# Mutations in a minibinder against a Methylobacterium histidine kinase

The target was a histidine kinase from Methylobacterium, and the sequence used may represent a single domain of it. The site was a helical surface on which hydrophobic side chains lay alongside polar and charged ones.

Target sequence: MAGPMPSASPIYVVDDDPAILRSTRFLFESEGHRIVTFASGPELLSVFPGPCPRCVLLDQVMPGMEGLEVCRRLRDLDDRVPVVLITGHPSPRIRMRAREAGVPLIDKPLAFAAVVGLLAAGRIAPEPVARPAETL

Starting binder, 69 residues: SFTPEEEERVADMVAELRDILHTIRTAGGGERDRAIREFIELFNQLFDFAEAAGATDAEKADIRRRIAN

Modelled complex:
Amino acid sequence: MAGPMPSASPIYVVDDDPAILRSTRFLFESEGHRIVTFASGPELLSVFPGPCPRCVLLDQVMPGMEGLEVCRRLRDLDDRVPVVLITGHPSPRIRMRAREAGVPLIDKPLAFAAVVGLLAAGRIAPEPVARPAETL
Amino acid sequence: SFTPEEEERVADMVAELRDILHTIRTAGGGERDRAIREFIELFNQLFDFAEAAGATDAEKADIRRRIAN
Repeated sequence: MAGPMPSASPIYVVDDDPAILRSTRFLFESEGHRIVTFASGPELLSVFPGPCPRCVLLDQVMPGMEGLEVCRRLRDLDDRVPVVLITGHPSPRIRMRAREAGVPLIDKPLAFAAVVGLLAAGRIAPEPVARPAETL
Repeated sequence: SFTPEEEERVADMVAELRDILHTIRTAGGGERDRAIREFIELFNQLFDFAEAAGATDAEKADIRRRIAN
């Protein structure tokens, strides 16, 4: 069997729950993906500027800095980094905020399968920067 | 290290996780989504049990290898 051909870039996973980090790491690694985990938004942000990951799976509800704030700060550092927001407590407010920010939102614990599908389809991308005149 | 009773429980949970992982790899749609949820729940139960039983880092790594094959 030829091994999976992921990009050299890892998937970054940010979640303050170590049980989520360990299970998510196992599942992605079992499919041949490289994973780097972070326990907080500030920990993630501290590695930027730096190599661009394949995507960032970003928990919304975290102590200190919520995922959408992490996403805003990350976009200031590198607006090409793909982000997917993850929540174990979906609500209409969280869905609205993610939509307004242009960030895909996936419910826990289905994030693994959904992220693999989005990556395969090319549907994880940040909002384009500064191209308003090209609306056609 | 695990007592014989603890090892039997670990082995049972490992076998169940291997079955679930097989379903994740071979099924599609809703069946796969349910299997992922089940995997995460049991995986965390197993490692919480192993921690409570005093598993070393080496023992936890061995459990992960046994699940993944």

All structures and outcomes were computed, and none was confirmed by experiment.

In the starting model, binder helix 2 supplied most of the interface. Its F39, I40 and F43 covered the target surface around S23, F26 and L27, while its N44, F47 and D48 gathered at target R22. Binder D33, I36 and R37 met a second patch, formed by target P109, L110, F112 and A113. From binder helix 3, R64, I67 and A68 rested against target F26, and from helix 1, R25 paired with target E31. Each round mutated the best design so far, called the reference, and was compared with it.

## Round 1: R25→K, R32→K and D33→N

The sequence containing R25→K, R32→K and D33→N was predicted to bind more tightly, and it became the reference. Binder K25 gave up the arginine's salt bridge to target E31 and only grazed target S30 and E31. Binder position 32 lost a marginal contact with target A113, and N33 lay against target L110 as the aspartate had. These contacts did not explain the gain, and no single mutation could be credited.

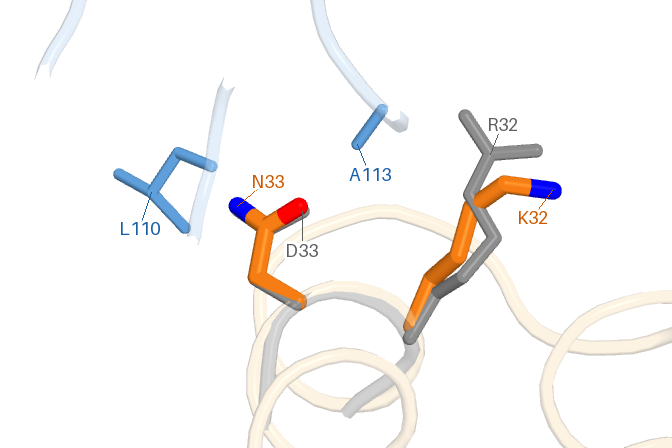
Binder mutations D33→N and R32→K near target L110 and A113, with old side chains in gray, new ones in orange and target residues in blue. Each close-up shows one of several predicted models, with close polar atoms joined by dashes; the text goes by what most predictions agree on, which may be fewer bonds.

## Round 2: K25→R, F39→L and F43→M

Together, K25→R, F39→L and F43→M gave what was predicted to be a far worse binder, and they were discarded. In the reference, binder F39 contacted target F26 and L27, and binder F43 contacted target R22, S23 and F26. The variant could not be placed reliably on the target. Since K25→R only restored the starting residue, the loss of both aromatic rings beside target F26 was the likelier cause.

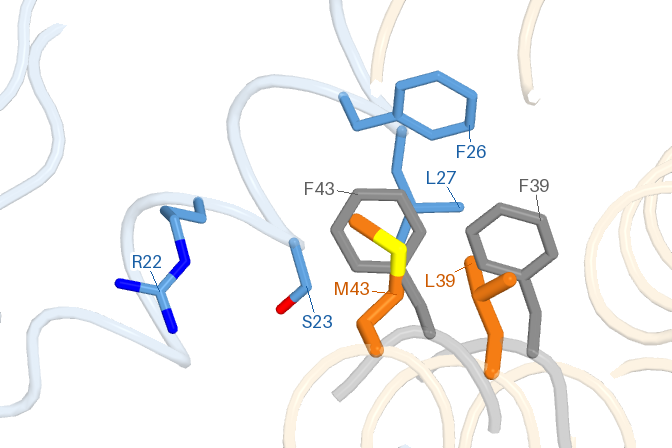
Binder mutations F43→M and F39→L with target R22, S23, F26 and L27.

## Round 3: F47→M

Tighter binding was computed for F47→M, which was carried forward. The methionine lay against target R22, as the phenylalanine had, and binder N44 gained a hydrogen bond to the backbone of target A19. A flexible side chain may have fitted the long arginine better than a rigid ring, letting the neighboring helical turn settle against the target.

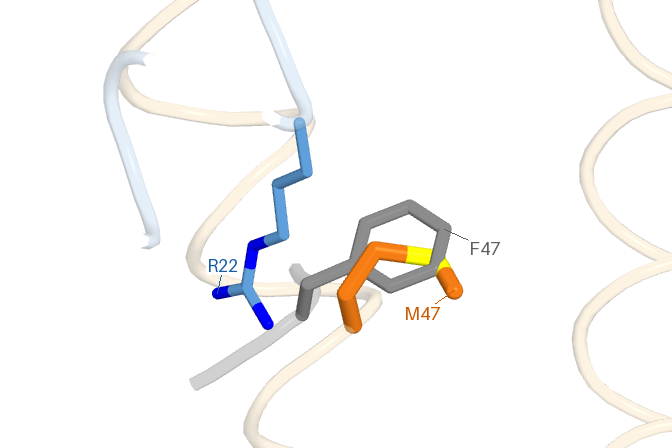
Binder mutation F47→M beside target R22.

## Round 4: D48→K

Carrying D48→K, the binder was severely impaired in predicted binding, and the reference was retained. Binder D48 had formed a salt bridge with target R22, which the lysine scarcely reached. The hydrogen bond from the backbone of binder N44 to that arginine was also lost. Binder E51 formed a new salt bridge with target R22, but this apparently could not offset replacing the arginine's original partner with a like charge.

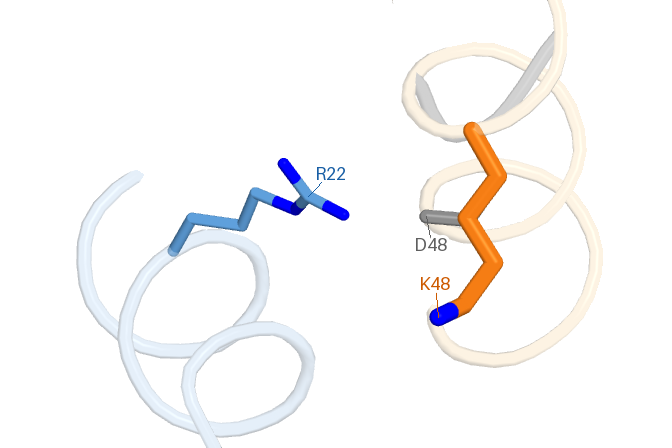
Binder mutation D48→K beside target R22, with the old binder superimposed on the new pose.

## Round 5: R37→E, N44→D and A68→L

With R37→E, N44→D and A68→L, the complex was expected to form far less readily, and none was kept. Binder R37 had contacted target P109, binder N44 had hydrogen-bonded to target A19 and R22, and binder A68 had touched target F26. No dependable arrangement emerged for the variant. Aspartate lacks the amide with which asparagine donates hydrogen bonds, and leucine needs more room than alanine. Either change, or the charge reversal at binder position 37, could have contributed.

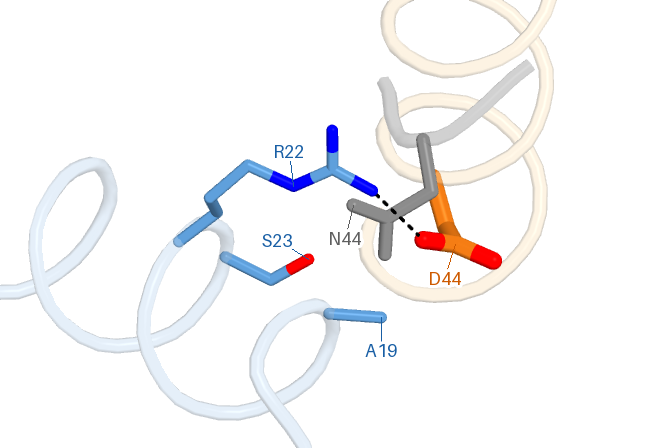
Binder mutation N44→D with target A19, R22 and S23.

## Round 6: K25→E, N33→G and I40→G

The combination of K25→E, N33→G and I40→G was a large predicted setback and was dropped. Binder I40 had rested on target S23 and L27, and binder N33 on target L110, whereas the variant's position was uncertain. Glycine removes side-chain packing and tends to destabilize helices, so the main binding helix may have suffered in both ways. The new glutamate might also have been repelled by target E31.

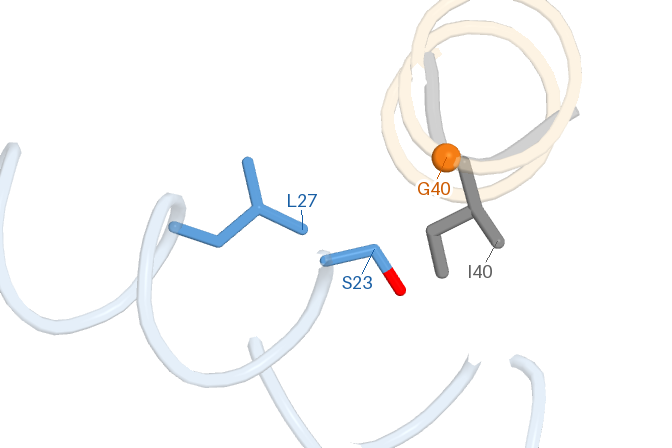
Binder mutation I40→G with target S23 and L27, the variant overlaid on the earlier design's pose.

## Round 7: Q45→E

The sequence containing Q45→E bound about as tightly in the model, and the reference stood. Neither residue made a steady contact with the target, which probably explained why the added charge mattered little.

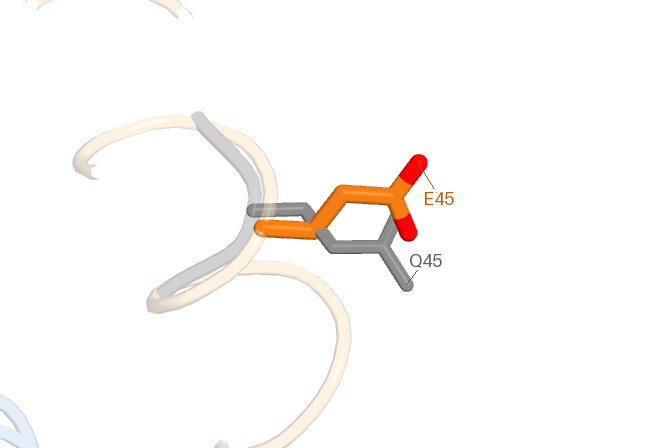
Binder mutation Q45→E, with no target residue near enough to draw.

## Round 8: I24→L, F43→I and A68→R

The mutations I24→L, F43→I and A68→R yielded a much poorer predicted binder and were rejected. Binder I24 had only brushed target L27 and F112, while binder F43 and A68 both bore on target F26. The variant had no trustworthy placement. A shorter, branched side chain at position 43 and a long, charged one at 68 could each have spoiled the fit around the target's ring, but their effects were not separated.

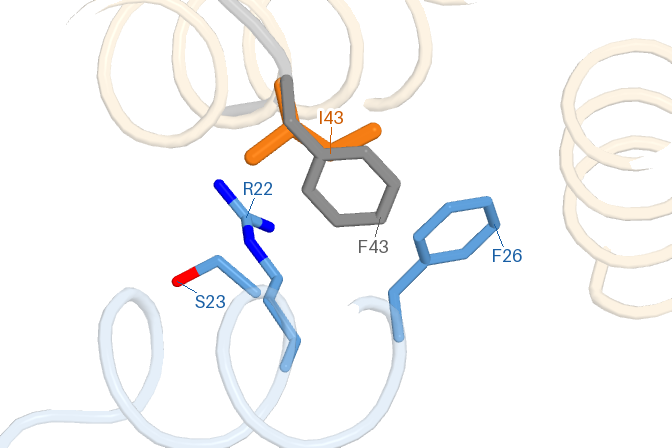
Binder mutation F43→I with target R22, S23 and F26, the variant overlaid on the earlier design's pose.

## Round 9: A68→I

Weaker binding was computed for A68→I, so the alanine stayed. Both residues contacted target F26, and the contacts alone did not account for the decline. The space beside that ring may have suited a methyl group better than a bulky, branched side chain, despite the latter's greater hydrophobicity.

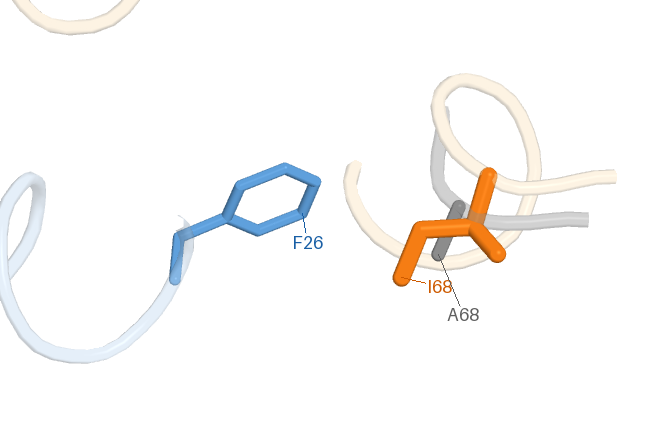
Binder mutation A68→I beside target F26.

## Round 10: E41→P

Carrying E41→P, the binder improved in predicted binding and became the new reference. Neither glutamate nor proline touched the target steadily, but contacts appeared elsewhere. Binder L21 met target F26, binder K25 hydrogen-bonded to the backbone of target S30, and binder R37 lay against target L110. Proline is usually unfavorable within a helix because it lacks a backbone amide hydrogen and promotes bending. Here, a small distortion of binder helix 2 may have seated both it and helix 1 better.

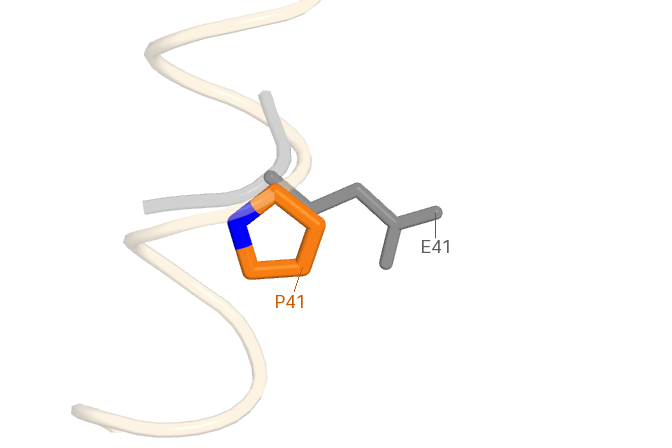
Binder mutation E41→P, with no target residue near enough to draw.

## Round 11: N33→F, I36→M and F43→Q

With N33→F, I36→M and F43→Q, the complex was predicted to form much less readily, and the reference was unchanged. Binder N33 and I36 had covered the target patch of L110, F112 and A113, and binder F43 had adjoined target F26. The variant's contacts could not be assigned with confidence. A polar glutamine plausibly made a poor substitute for the aromatic ring, although the changes at the other patch may have shared responsibility.

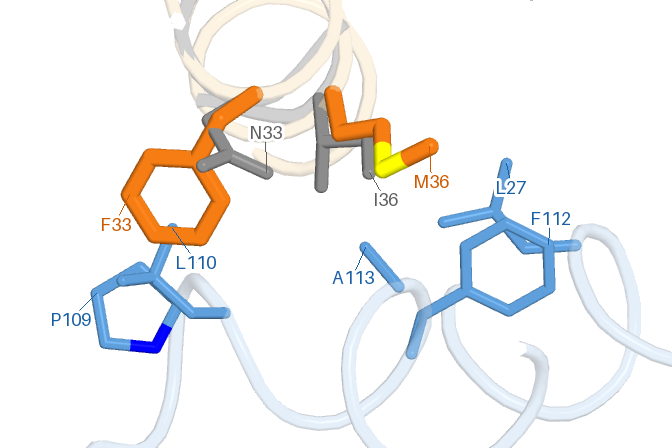
Binder mutations I36→M and N33→F with target L27, P109, L110, F112 and A113, the variant overlaid on the earlier design's pose.

## Round 12: I67→V

The mutation I67→V was predicted to be roughly neutral and was not adopted. Valine preserved the contact with target F26, suggesting that the extra carbon of isoleucine added little there.

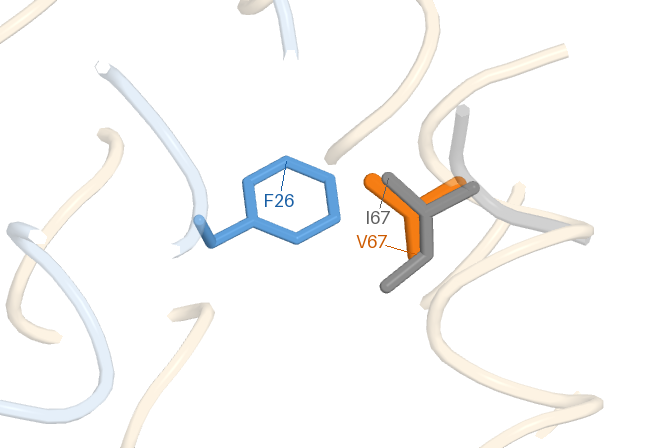
Binder mutation I67→V beside target F26.

## Round 13: L21→M, N33→I and D48→Q

The sequence containing L21→M, N33→I and D48→Q was modelled as binding far more loosely and was set aside. Binder M21 and I33 still contacted target F26 and L110, respectively, but binder Q48 made only glancing contact with target A19 and R22 in place of the salt bridge. Also lost were the hydrogen bond from binder K25 to target S30, the contact of binder R37 with target L110, and the bond between the binder N44 backbone and target R22. The damage therefore appeared to extend across the interface.

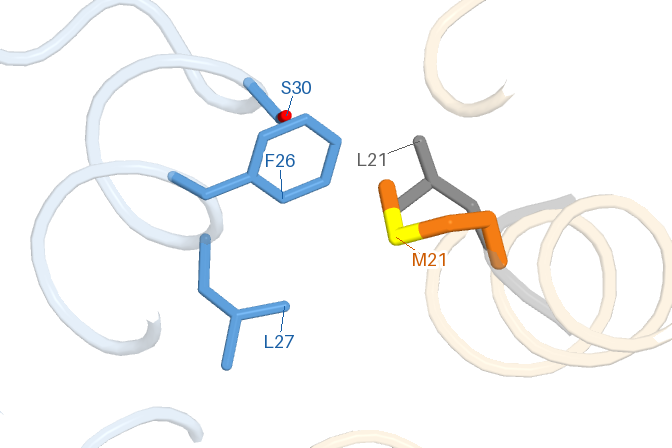
Binder mutation L21→M with target F26, L27 and S30.

## Round 14: D48→Q

On its own, D48→Q gave a worse predicted binder, and the aspartate was retained. Glutamine hardly touched target R22, and both the salt bridge and the arginine's hydrogen bond to the binder N44 backbone disappeared. A neutral residue here cost less than the positive lysine had, consistent with a preference for negative charge. The decline was also smaller than in round 13, implying that L21→M, N33→I or both had added to that loss.

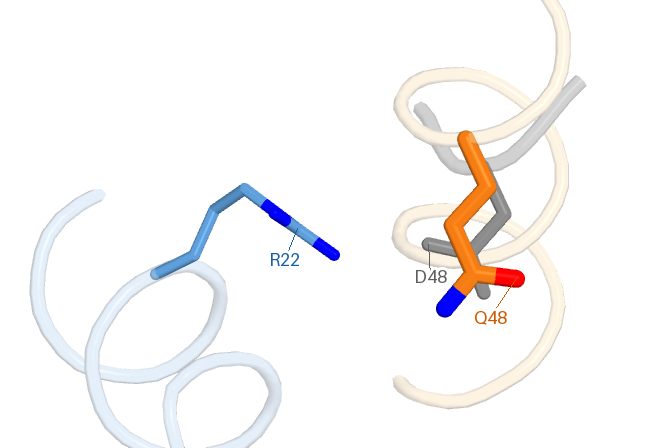
Binder mutation D48→Q beside target R22.

## Round 15: F43→E

Much weaker binding was computed for F43→E, which was discarded. The phenylalanine had spanned target R22, S23 and F26, and the variant found no reliable binding position. Although glutamate could in principle pair with the arginine, this position appeared to need a broad hydrophobic surface. That reading also fitted the losses seen with methionine, isoleucine and glutamine, each of which had come with other mutations.

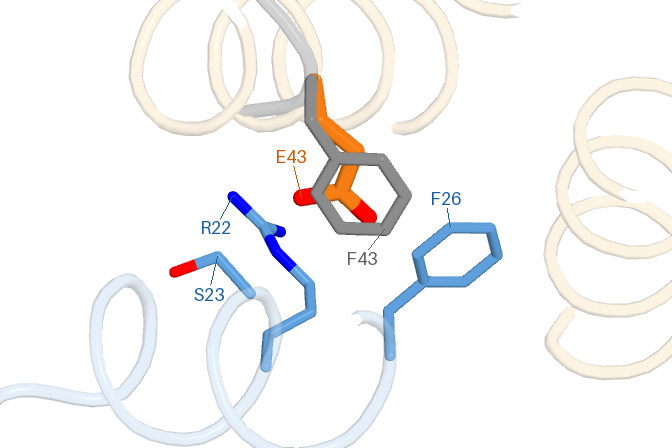
Binder mutation F43→E with target R22, S23 and F26, the variant overlaid on the earlier design's pose.

## Round 16: N33→D

Carrying N33→D, the binder was essentially unchanged in predicted binding, and the reference kept its asparagine. These similarly shaped residues both lay against target L110. The reversion suggested that the gain in round 1 owed more to one or both lysines, although the binder had since changed elsewhere.

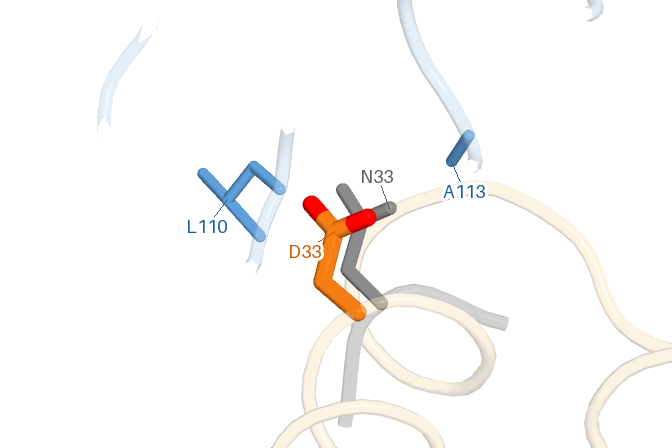
Binder mutation N33→D with target L110 and A113.

## Round 17: F39→Y

With F39→Y, the complex was expected to form far less readily, so the phenylalanine remained. Binder F39 had nestled against target F26 and L27, whereas the tyrosine variant could not be positioned with confidence. The added hydroxyl may have lacked either room or a hydrogen-bonding partner in this hydrophobic setting. Together with the leucine variant in round 2, the result pointed to a close fit for phenylalanine.

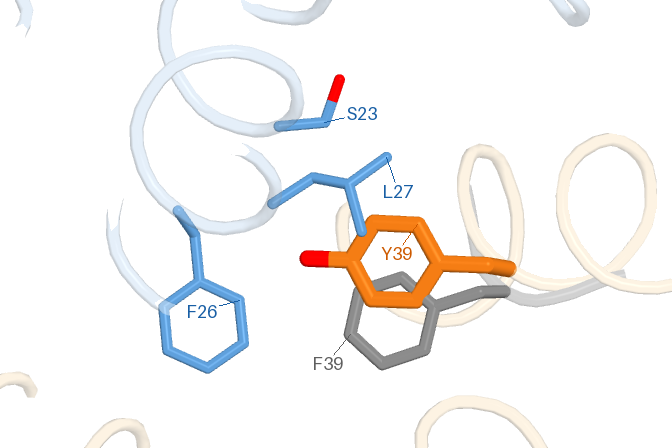
Binder mutation F39→Y with target S23, F26 and L27.

## The final design

The best design was the reference established in round 10. It carried R25→K, R32→K, D33→N, E41→P and F47→M, had a confidently modelled interface, and was predicted to bind far better than the starting design.

Final sequence: SFTPEEEERVADMVAELRDILHTIKTAGGGEKNRAIREFIPLFNQLMDFAEAAGATDAEKADIRRRIAN

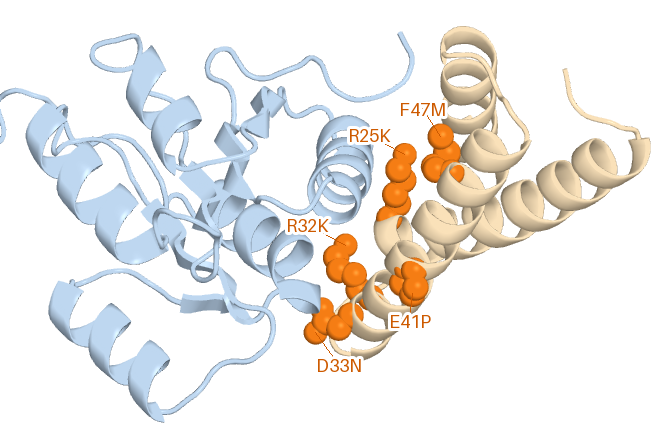
The final complex, with the target in pale blue, the binder in pale orange and side chains that differ from the start as orange spheres.

## What the target favored in a binder

The predictions favored a close hydrophobic fit around target F26 and L27, built on binder F39, I40 and F43 and bordered by binder L21, R64, I67 and A68. Phenylalanine was preferred at binder positions 39 and 43, and a small side chain at 68, while 67 accepted isoleucine or valine. Binder N33, I36 and R37 covered the patch of target L110, F112 and A113, with aspartate serving equally at 33. The evidence for binder I36, R37, I40 and N44 was less direct, because they were mutated only in combinations.

Around target R22, the predictions favored aspartate at binder position 48, a hydrogen-bonding asparagine at 44, and methionine over phenylalanine at 47. They also favored proline at 41, probably through an indirect effect specific to this fold, while the lysines at 25 and 32 were supported only as part of a combination. The changes they most clearly advised against were adding polarity at binder positions 39 or 43, adding bulk at 68, and removing or reversing the negative charge at 48.